Interviewer: The target is the chaperone modulatory protein CbpM from Betaproteobacteria: MSRTPSTVVCEAVELIEGDALSVEQLARLCGVAPQWVLARVRDELLSATWRGGVCTFSATTVWRAQQMAAIERQFDADPALAALVADLSEELQRLRAELAYCRARGL

The starting nanobody, numbered sequentially like the target, is: QVQLQESGGGLVQAGGSLRLSCVASGRTSAMAVMVWFRQAPGKERKFVAAIHEERIVYAESVKGRFTISRDNAKNTVHLQMNSLKPEDTAVYYCHSLDLLLREEYWGKGTQVTVSS

The predicted pose of the binder on its target:
């Protein structure tokens, strides 16, 4: 079923409902096959939302998927290891944001 | 710099057990993930298990048989391998992956041979 255009030009337009991306758009952004995305959703390593029978992804999930794909390529890592590393990267970002907030308030 | 030294490999009969150790010398950050990989002859290096603090992940092929643990006082990571099978035969490598410091290190590996 082809509900979303699969061209490069349509990527920015297909974010029309905020941050909802299709499997094909997410795969393209990550440089992976659509089957890669579906496998990580099946294994509960990526979160998806179903809209009208279509699997969609938020901006937060896009960032996580890009990190996982990069880690898998860079370290030839198993998906479970990539997910652990992605979790740590997300924690690091959160801690850095909290530190920046504390510094702004303390000075 | 971090140096990683594996030990505990050897020859064991199928169904037996081995305990691998990896001692890290040098500074690692709190964001270092410690990983075991293995490489069978003629095959690509494959993930076995990883640990960061209380978070542990295993490759499907070793779940329930292998246990990874960390002794922070000794800066050592262990891999307890039970119910060993001939297909577990490989060189086992310790790996340190530090996202904060953007560093990775590999040990020299330790041979595990499981005979039938």
């Amino acid at each position: 079923m082809s509900r979303t255009p699969s061209t490069v030009v349509c990527e920015a337009v297909e974010l029309i409902e905020g941050d909802a991306l299709s499997v094909e758009q997410l795969a393209r952004l990550c440089g992976v096959a659509p089957q890669w995305v579906l496998a990580r959703v099946r294994d509960e390593l990526l979160s998806a939302t179903w809209r009208g029978g279509v699997c969609t992804f938020s901006a937060t999930t896009v960032w996580r998927a890009q990190q996982m794909a990069a880690i898998e390529r860079q370290f030839d890592a198993d998906p479970a290891l990539a997910a652990l590393v992605a979790d740590l990267s997300e924690e690091l970002q959160r801690l850095r944001a909290e530190l920046a907030y504390c510094r702004a308030r303390g000075l | 710099q971090v140096q990683l030294q594996e030990s505990g490999g050897g020859l064991v009969q199928a169904g037996g057990s081995l305990r691998l150790s990896c001692v890290a010398s040098g500074r690692t950050s709190a964001m270092a993930v410690m990983v075991w990989f293995r490489q069978a002859p003629g095959k690509e290096r494959k993930f076995v298990a990883a640990i960061h603090e209380e978070r542990i992940v295993y490759a499907e092929s070793v779940k329930g048989r292998f246990t990874i643990s960390r002794d922070n006082a000794k800066n050592t990571v262990h891999l307890q391998m039970n119910s060993l099978k001939p297909e577990d035969t490989a060189v086992y490598y310790c790996h340190s992956l530090d996202l904060l410091l953007r560093e990775e290190y590999w040990g020299k590996g330790t041979q595990v041979t499981v005979s039938s």

Designer: The structures and outcomes here all come from computational predictions of the interface, not from measurements.

Interviewer: The first trial changes the nanobody's arginine 55 to valine, in CDR2. Where does it land relative to the starting baseline?

Designer: Far below it, in the prediction. Arg55 lies against the target's Leu84 and forms a salt bridge with its Asp87. With valine, no reliable binding arrangement emerges, probably because a short, uncharged side chain offers neither that reach nor that pairing.

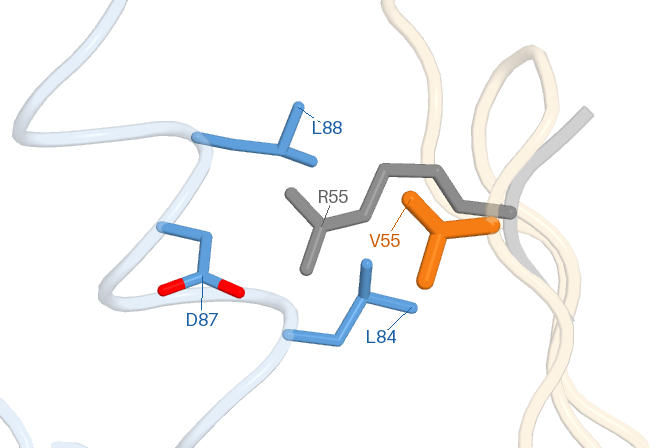
Arginine 55 to valine, overlaid on the earlier pose near Leu84, Asp87 and Leu88, with the old side chain gray, the new one orange and target residues blue. The close-ups each come from a single predicted structure, whose polar contacts are dashed; the text goes by what most predictions agree on, which may be fewer bonds.

Interviewer: How would methionine 31 to tryptophan, with arginine 102 to asparagine, alter engagement?

Designer: They strengthen predicted engagement, and this becomes the baseline. In CDR1, Met31 meets the target's Leu92, while Trp31 spreads across Leu88, Glu91, Leu92 and Leu95. A broad ring plausibly suits that leucine-rich helix. Position 102, in CDR3, has no lasting contact either way, but the changes come together, so neither gets sole credit. The binder's Lys46 also gains a salt bridge with the target's Asp76.

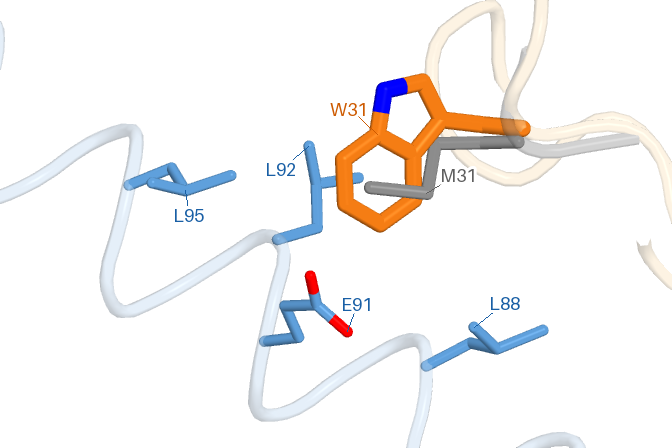
Methionine 31 to tryptophan near the target's Leu88, Glu91, Leu92 and Leu95, with the old binder overlaid on the new pose.

Interviewer: Would glutamate 104 to glutamine, in CDR3, be preferred over that baseline?

Designer: Yes, it is predicted to bind better, and it carries forward. Glu104 hydrogen-bonds to the target's Gln74, whereas Gln104 only grazes Gln74 and Phe75. The binder's Val57 gains contact with the target's Leu84. Losing a hydrogen bond hardly explains an improvement, but shedding a negative charge may help near the target's acidic Asp76 and Asp78.

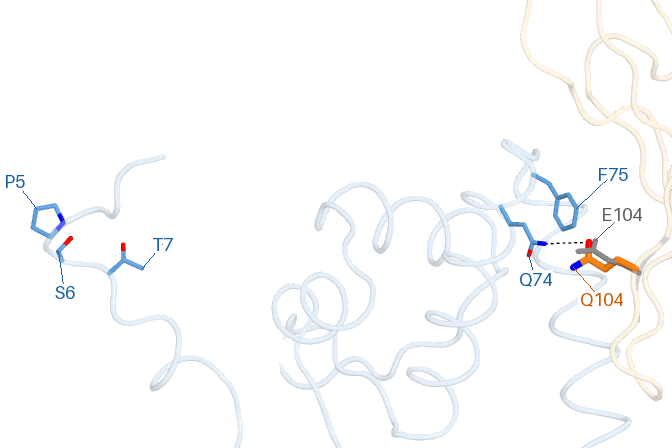
Glutamate 104 to glutamine, with the target's Gln74, Phe75 and Pro5 through Thr7.

Interviewer: Do tyrosine 58 to histidine and alanine 59 to methionine weaken or strengthen the association?

Designer: Neither, by prediction, so the baseline stays. Both original CDR2 residues just brush the target's Asp78. Met59 still does, and His58 makes no consistent contact. They seem too peripheral to matter much here.

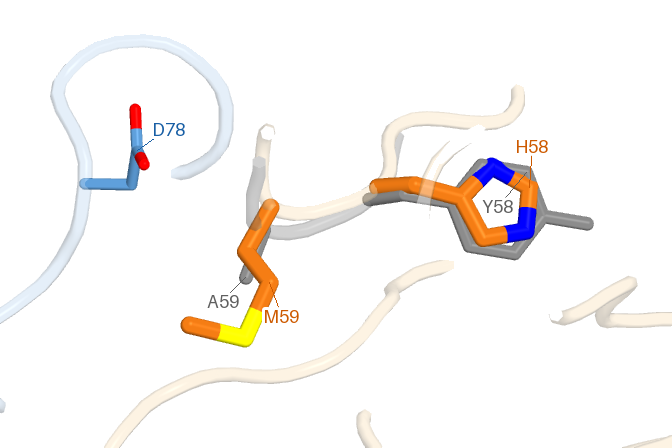
Tyrosine 58 to histidine and alanine 59 to methionine, with the target's Asp78.

Interviewer: Where does leucine 99 to methionine, in CDR3, land?

Designer: Below the baseline in predicted binding. Leu99 rests on the target's Val85 and Leu88; methionine keeps both and reaches Ser89. Elsewhere, contacts around the target's Phe75 rearrange and the binder's Lys46 loses its salt bridge. The longer, flexible chain may seat the binder less well than branched leucine.

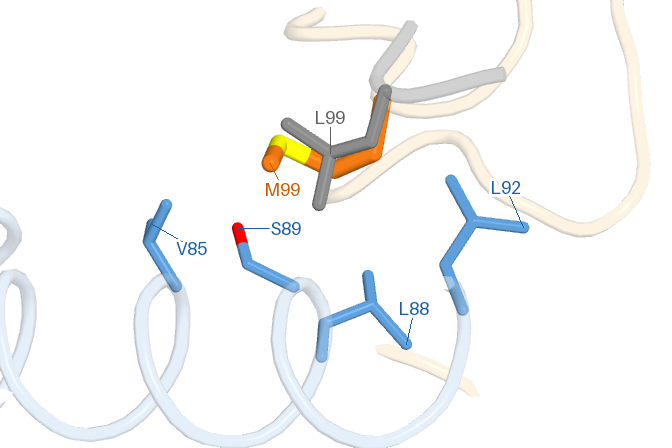
Leucine 99 to methionine, with the target's Val85, Leu88, Ser89 and Leu92.

Interviewer: What do tryptophan 31 to methionine and asparagine 102 to arginine do to engagement?

Designer: They weaken it greatly in the model. Met31 touches the target's Leu88 and Leu92 but gives up the tryptophan's hold on Glu91 and Leu95. Arg102 sits near the target's Arg96, positive against positive. Lost coverage and repulsion could both contribute.

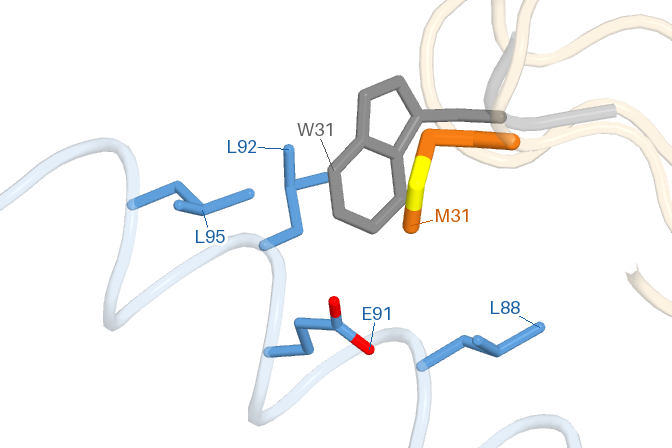
Tryptophan 31 to methionine, with the target's Leu88, Glu91, Leu92 and Leu95.

Interviewer: Would leucine 99 to threonine be preferred?

Designer: No, the baseline is expected to bind better. Threonine keeps the target's Val85 but loses Leu88, and the binder's Lys46 salt bridge disappears again. Since a smaller, polar residue and a longer, flexible one both fall short, I infer that leucine's shape matters along with its hydrophobicity.

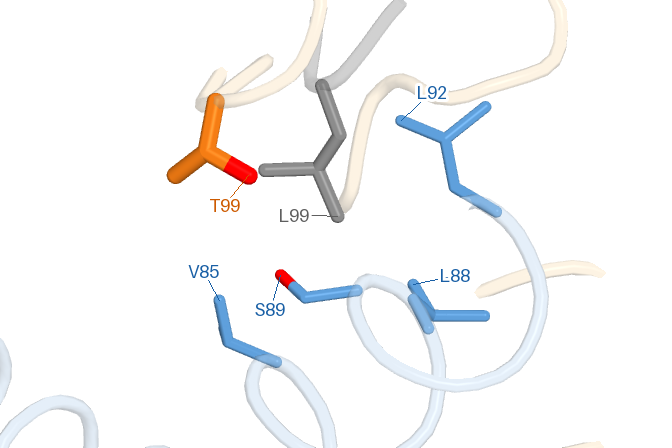
Leucine 99 to threonine, with the target's Val85, Leu88, Ser89 and Leu92.

Interviewer: Do histidine 95 to asparagine and glutamine 104 to threonine, both in CDR3, strengthen or weaken the association?

Designer: Neither; the computed result is about level, and the baseline stands. His95 leans on the target's Phe75, which Asn95 scarcely reaches. Thr104 skims the target's Gln74 and Phe75 as glutamine does. The binder's Leu97 picks up contact with Phe75, perhaps compensating.

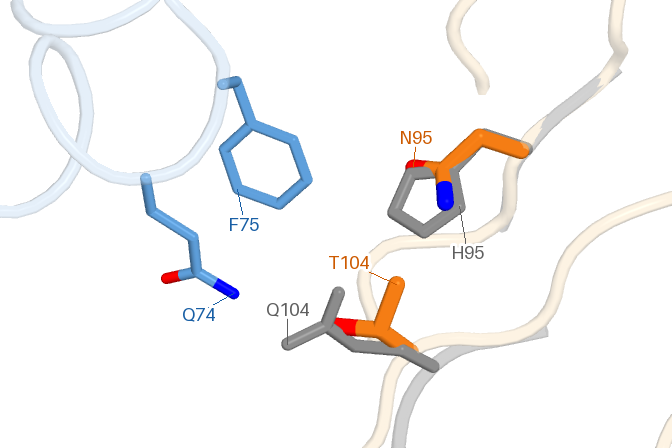
Histidine 95 to asparagine and glutamine 104 to threonine, with the target's Gln74 and Phe75.

Interviewer: Where does alanine 59 to valine, with histidine 95 to phenylalanine, land?

Designer: On par in the prediction, so neither is kept. Val59 remains at the fringe of the target's Asp78, and Phe95 meets its Phe75 as histidine does. Exchanging one ring for another apparently adds little in this pairing.

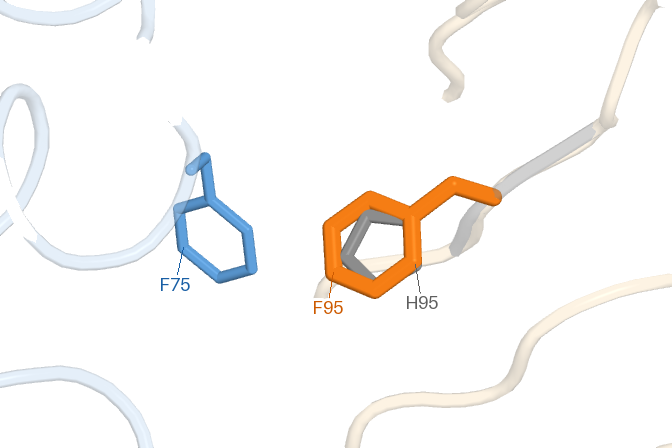
Histidine 95 to phenylalanine beside the target's Phe75, with the old binder overlaid on the new pose.

Interviewer: How would valine 33 to isoleucine, in CDR1, affect engagement?

Designer: It leaves predicted engagement about unchanged, and the baseline holds. Val33 only just reaches the target's Leu84 and Leu88, while isoleucine's extra carbon brings it against Leu84, Val85 and Leu88. The chemistry matches, but the added contact alone yields no clear gain.

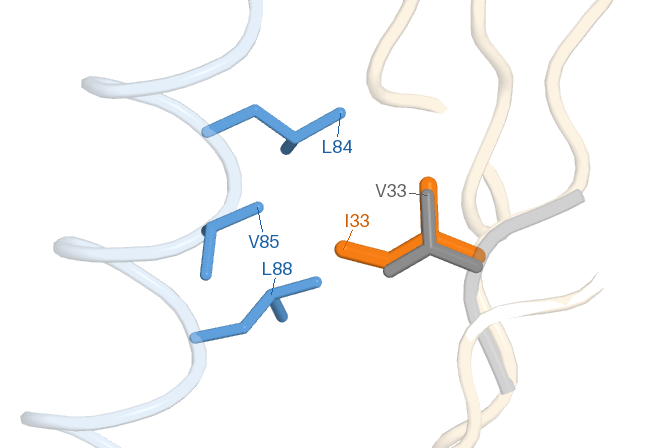
Valine 33 to isoleucine, with the target's Leu84, Val85 and Leu88.

Interviewer: Would tryptophan 31 to tyrosine, with leucine 99 to methionine, be preferred?

Designer: No, the baseline is predicted to bind far better. Tyr31 covers the target's Leu88 and Leu92 but misses Glu91 and Leu95, while Met99 keeps Val85 and Leu88. The binder's Arg55 also loses its salt bridge, which in this baseline is with the target's Glu91. Met99 alone costs less, suggesting that the smaller ring adds to the damage.

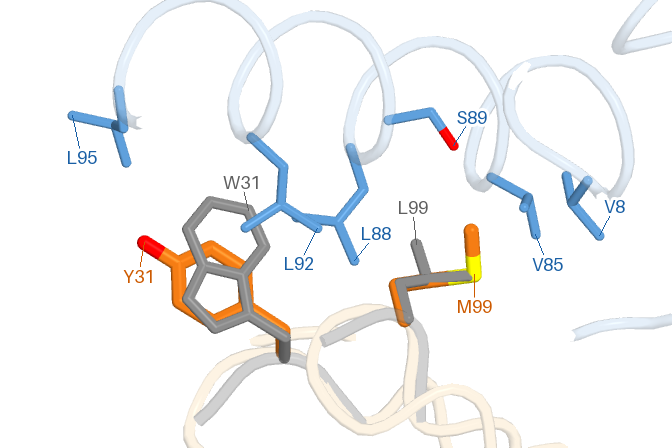
Tryptophan 31 to tyrosine and leucine 99 to methionine near the target's Val85, Leu88, Leu92 and Leu95, with the old binder overlaid on the new pose.

Interviewer: Does valine 57 to isoleucine, in CDR2, weaken or strengthen the association?

Designer: It weakens the modelled association. Val57 contacts the target's Ala80 and Leu84, but Ile57 retains only Ala80, and the binder's Phe47 loses the target's Ala77. A larger residue making less contact suggests a tight spot where extra bulk nudges the binder aside.

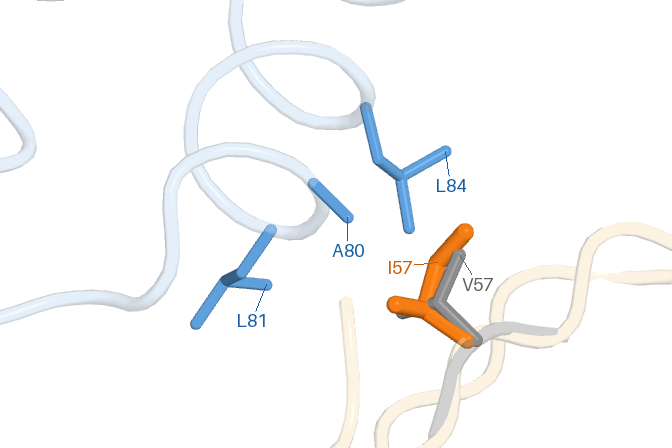
Valine 57 to isoleucine near the target's Ala80, Leu81 and Leu84, with the old binder overlaid on the new pose.

Interviewer: Where do alanine 50 to tyrosine and alanine 59 to asparagine, both in CDR2, leave the design?

Designer: Far below the baseline, with no trustworthy complex predicted. Ala50 lightly touches the target's Leu81 and Leu84, and Ala59 its Asp78. I suspect tyrosine is too bulky for that space, since position 59 tolerates other substitutions, but this pair cannot establish that.

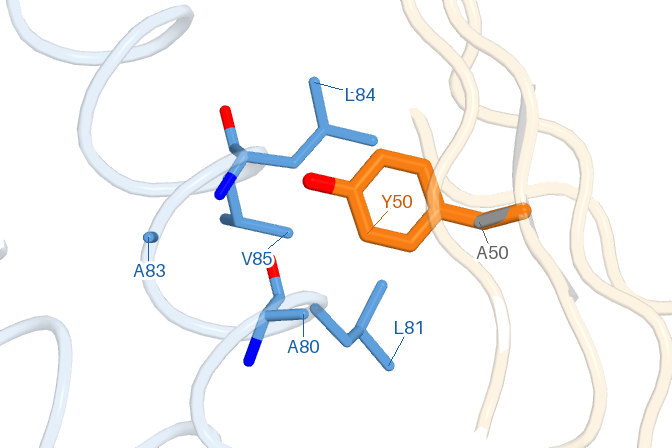
Alanine 50 to tyrosine, overlaid on the earlier pose near the target's Ala80, Leu81 and Leu84.

Interviewer: How would tryptophan 31 to isoleucine and arginine 55 to tryptophan alter engagement?

Designer: They weaken it sharply in the prediction, which settles on no dependable pose. Trp31 covers the target's Glu91, Leu92 and Leu95, while Arg55 lies along Leu84 and Leu88 and pairs with Glu91. Isoleucine lacks the breadth of the first and tryptophan the charge of the second, so either could be responsible.

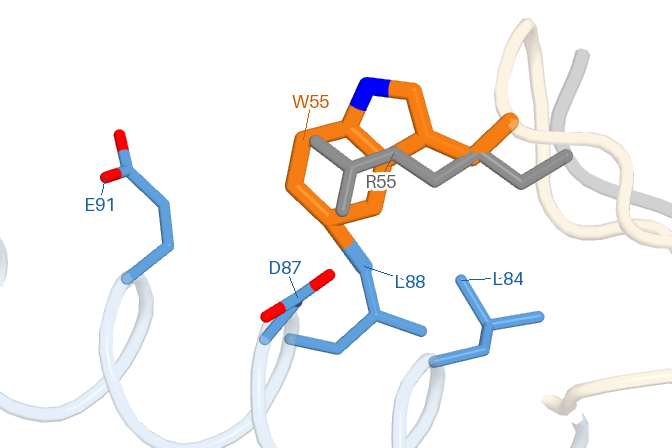
Arginine 55 to tryptophan, with the target's Leu84, Asp87, Leu88 and Glu91.

Interviewer: Would valine 33 to isoleucine, with histidine 95 to leucine, be preferred?

Designer: Yes, predicted binding improves, making this the baseline. Ile33 again fills in against the target's Leu84, Val85 and Leu88. The binder's Leu95 takes over histidine's contact with the target's Phe75, joined by its Leu97, although its Val57 loses the target's Leu84. Ile33 alone makes little difference, so the gain seems to need Leu95, by itself or in combination. A flexible hydrocarbon may fit Phe75 better than either ring tried.

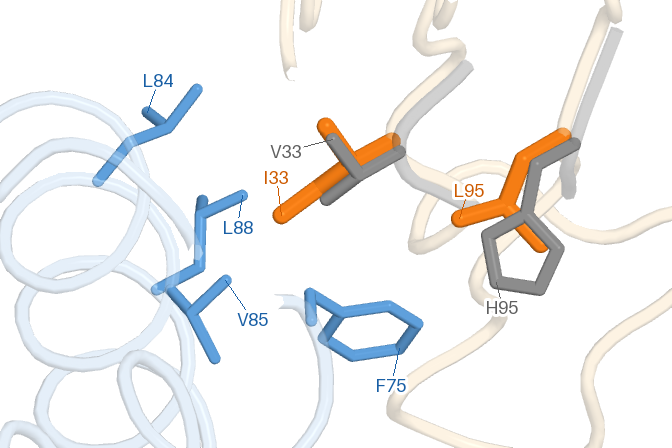
Valine 33 to isoleucine and histidine 95 to leucine, with the target's Phe75, Leu84, Val85 and Leu88.

Interviewer: Do tryptophan 31 to methionine and leucine 95 to histidine strengthen or weaken the association?

Designer: They weaken it, as modelled. Met31 touches the target's Leu88 and Leu92 without the tryptophan's reach to Glu91 and Leu95. The binder's His95 still meets the target's Phe75, but is more polar than leucine. Both reversals may cost something.

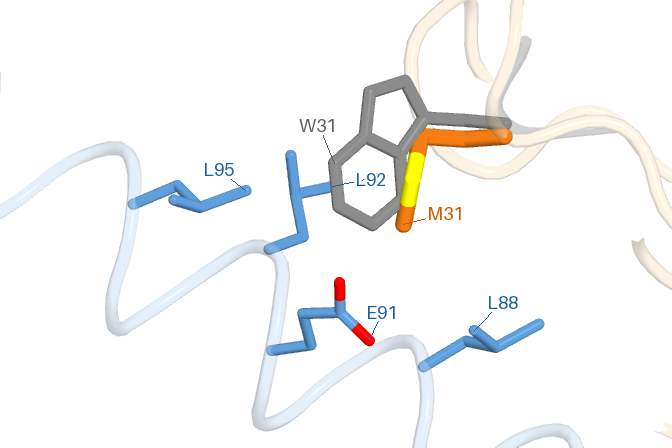
Tryptophan 31 to methionine, with the target's Leu88, Glu91, Leu92 and Leu95.

Interviewer: Where does alanine 50 to proline, with leucine 99 to tyrosine, land?

Designer: Far below the baseline; the prediction finds no convincing way to dock it. Ala50 sits at the edge of the target's Leu81 and Leu84, and Leu99 against its Val85 and Leu88. Proline could distort the binder's strand and tyrosine could crowd the target's helix, but their effects cannot be separated.

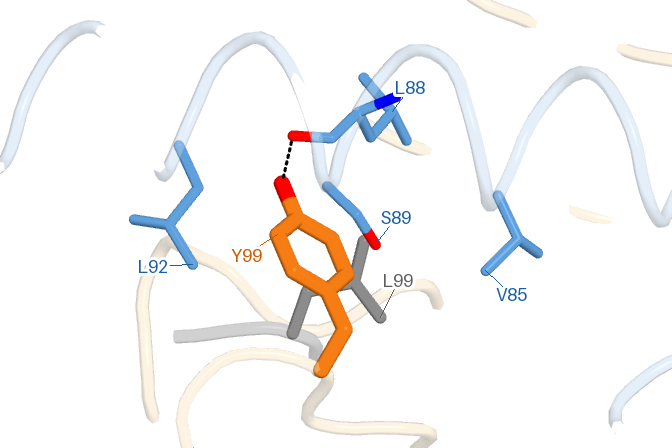
Leucine 99 to tyrosine, with the target's Val85, Leu88, Ser89 and Leu92.

Interviewer: What do isoleucine 33 to leucine and alanine 59 to serine do to engagement?

Designer: Predicted engagement stays about the same, so the baseline remains. Leu33 keeps the target's Leu84 but drops Val85 and Leu88, while Ser59, like alanine, brushes Asp78. The binder's Val57 regains the target's Leu84, possibly offsetting the loss.

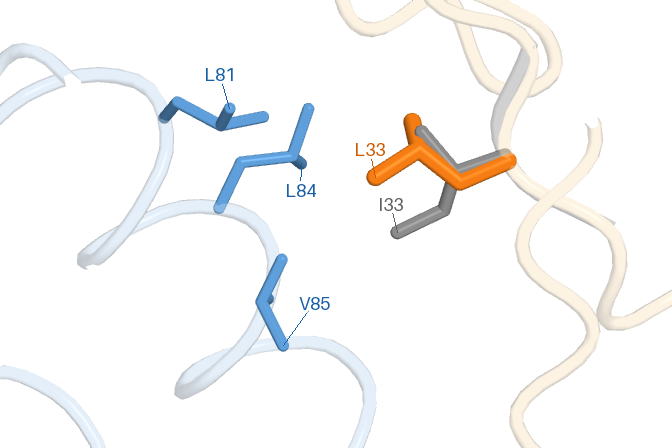
Isoleucine 33 to leucine near the target's Leu81, Leu84 and Val85, with the old binder overlaid on the new pose.

Interviewer: Which design is best overall?

Designer: The one carrying Trp31, Ile33, Leu95, Asn102 and Gln104. It has a confidently modelled interface and is predicted to bind far better than the start: QVQLQESGGGLVQAGGSLRLSCVASGRTSAWAIMVWFRQAPGKERKFVAAIHEERIVYAESVKGRFTISRDNAKNTVHLQMNSLKPEDTAVYYCLSLDLLLNEQYWGKGTQVTVSS

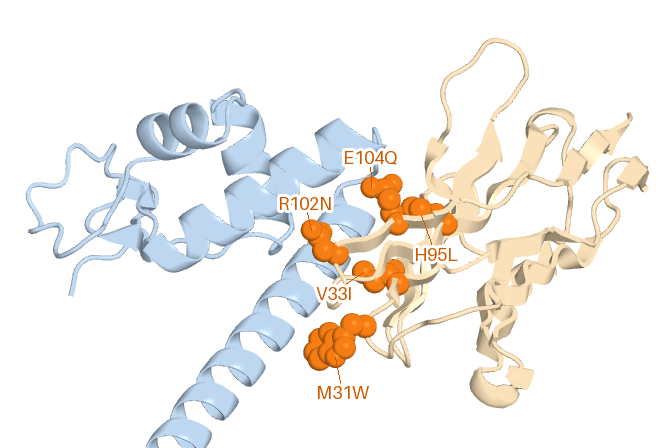
The whole final complex, with the target pale blue, the binder pale orange and side chains that differ from the start as orange spheres.

Interviewer: So what does this target want from a binder?

Designer: The predictions favor well-fitted hydrophobic cover along its helix from Ala80 to Leu95. On the binder, that means a broad tryptophan at 31, leucine at 99 and a compact valine at 57, supported by Val35, Phe47, His52 and a somewhat interchangeable aliphatic residue at 33. The target's Phe75 is cradled by the binder's Phe37, Leu95, Leu97, Gln104 and Trp106, with leucine at 95 favored alongside Ile33.

They also favor positive charges facing the target's acids, Arg55 toward Glu91 and Lys46 toward Asp76, and neutral residues at 102 and 104. The binder's positions 58 and 59 appear to offer little. They disfavor replacing Arg55 or Leu99, shrinking Trp31 and enlarging Val57. Less certainly, because those changes come in pairs, they argue against tyrosine or proline at 50 and a positive charge near the target's Arg96.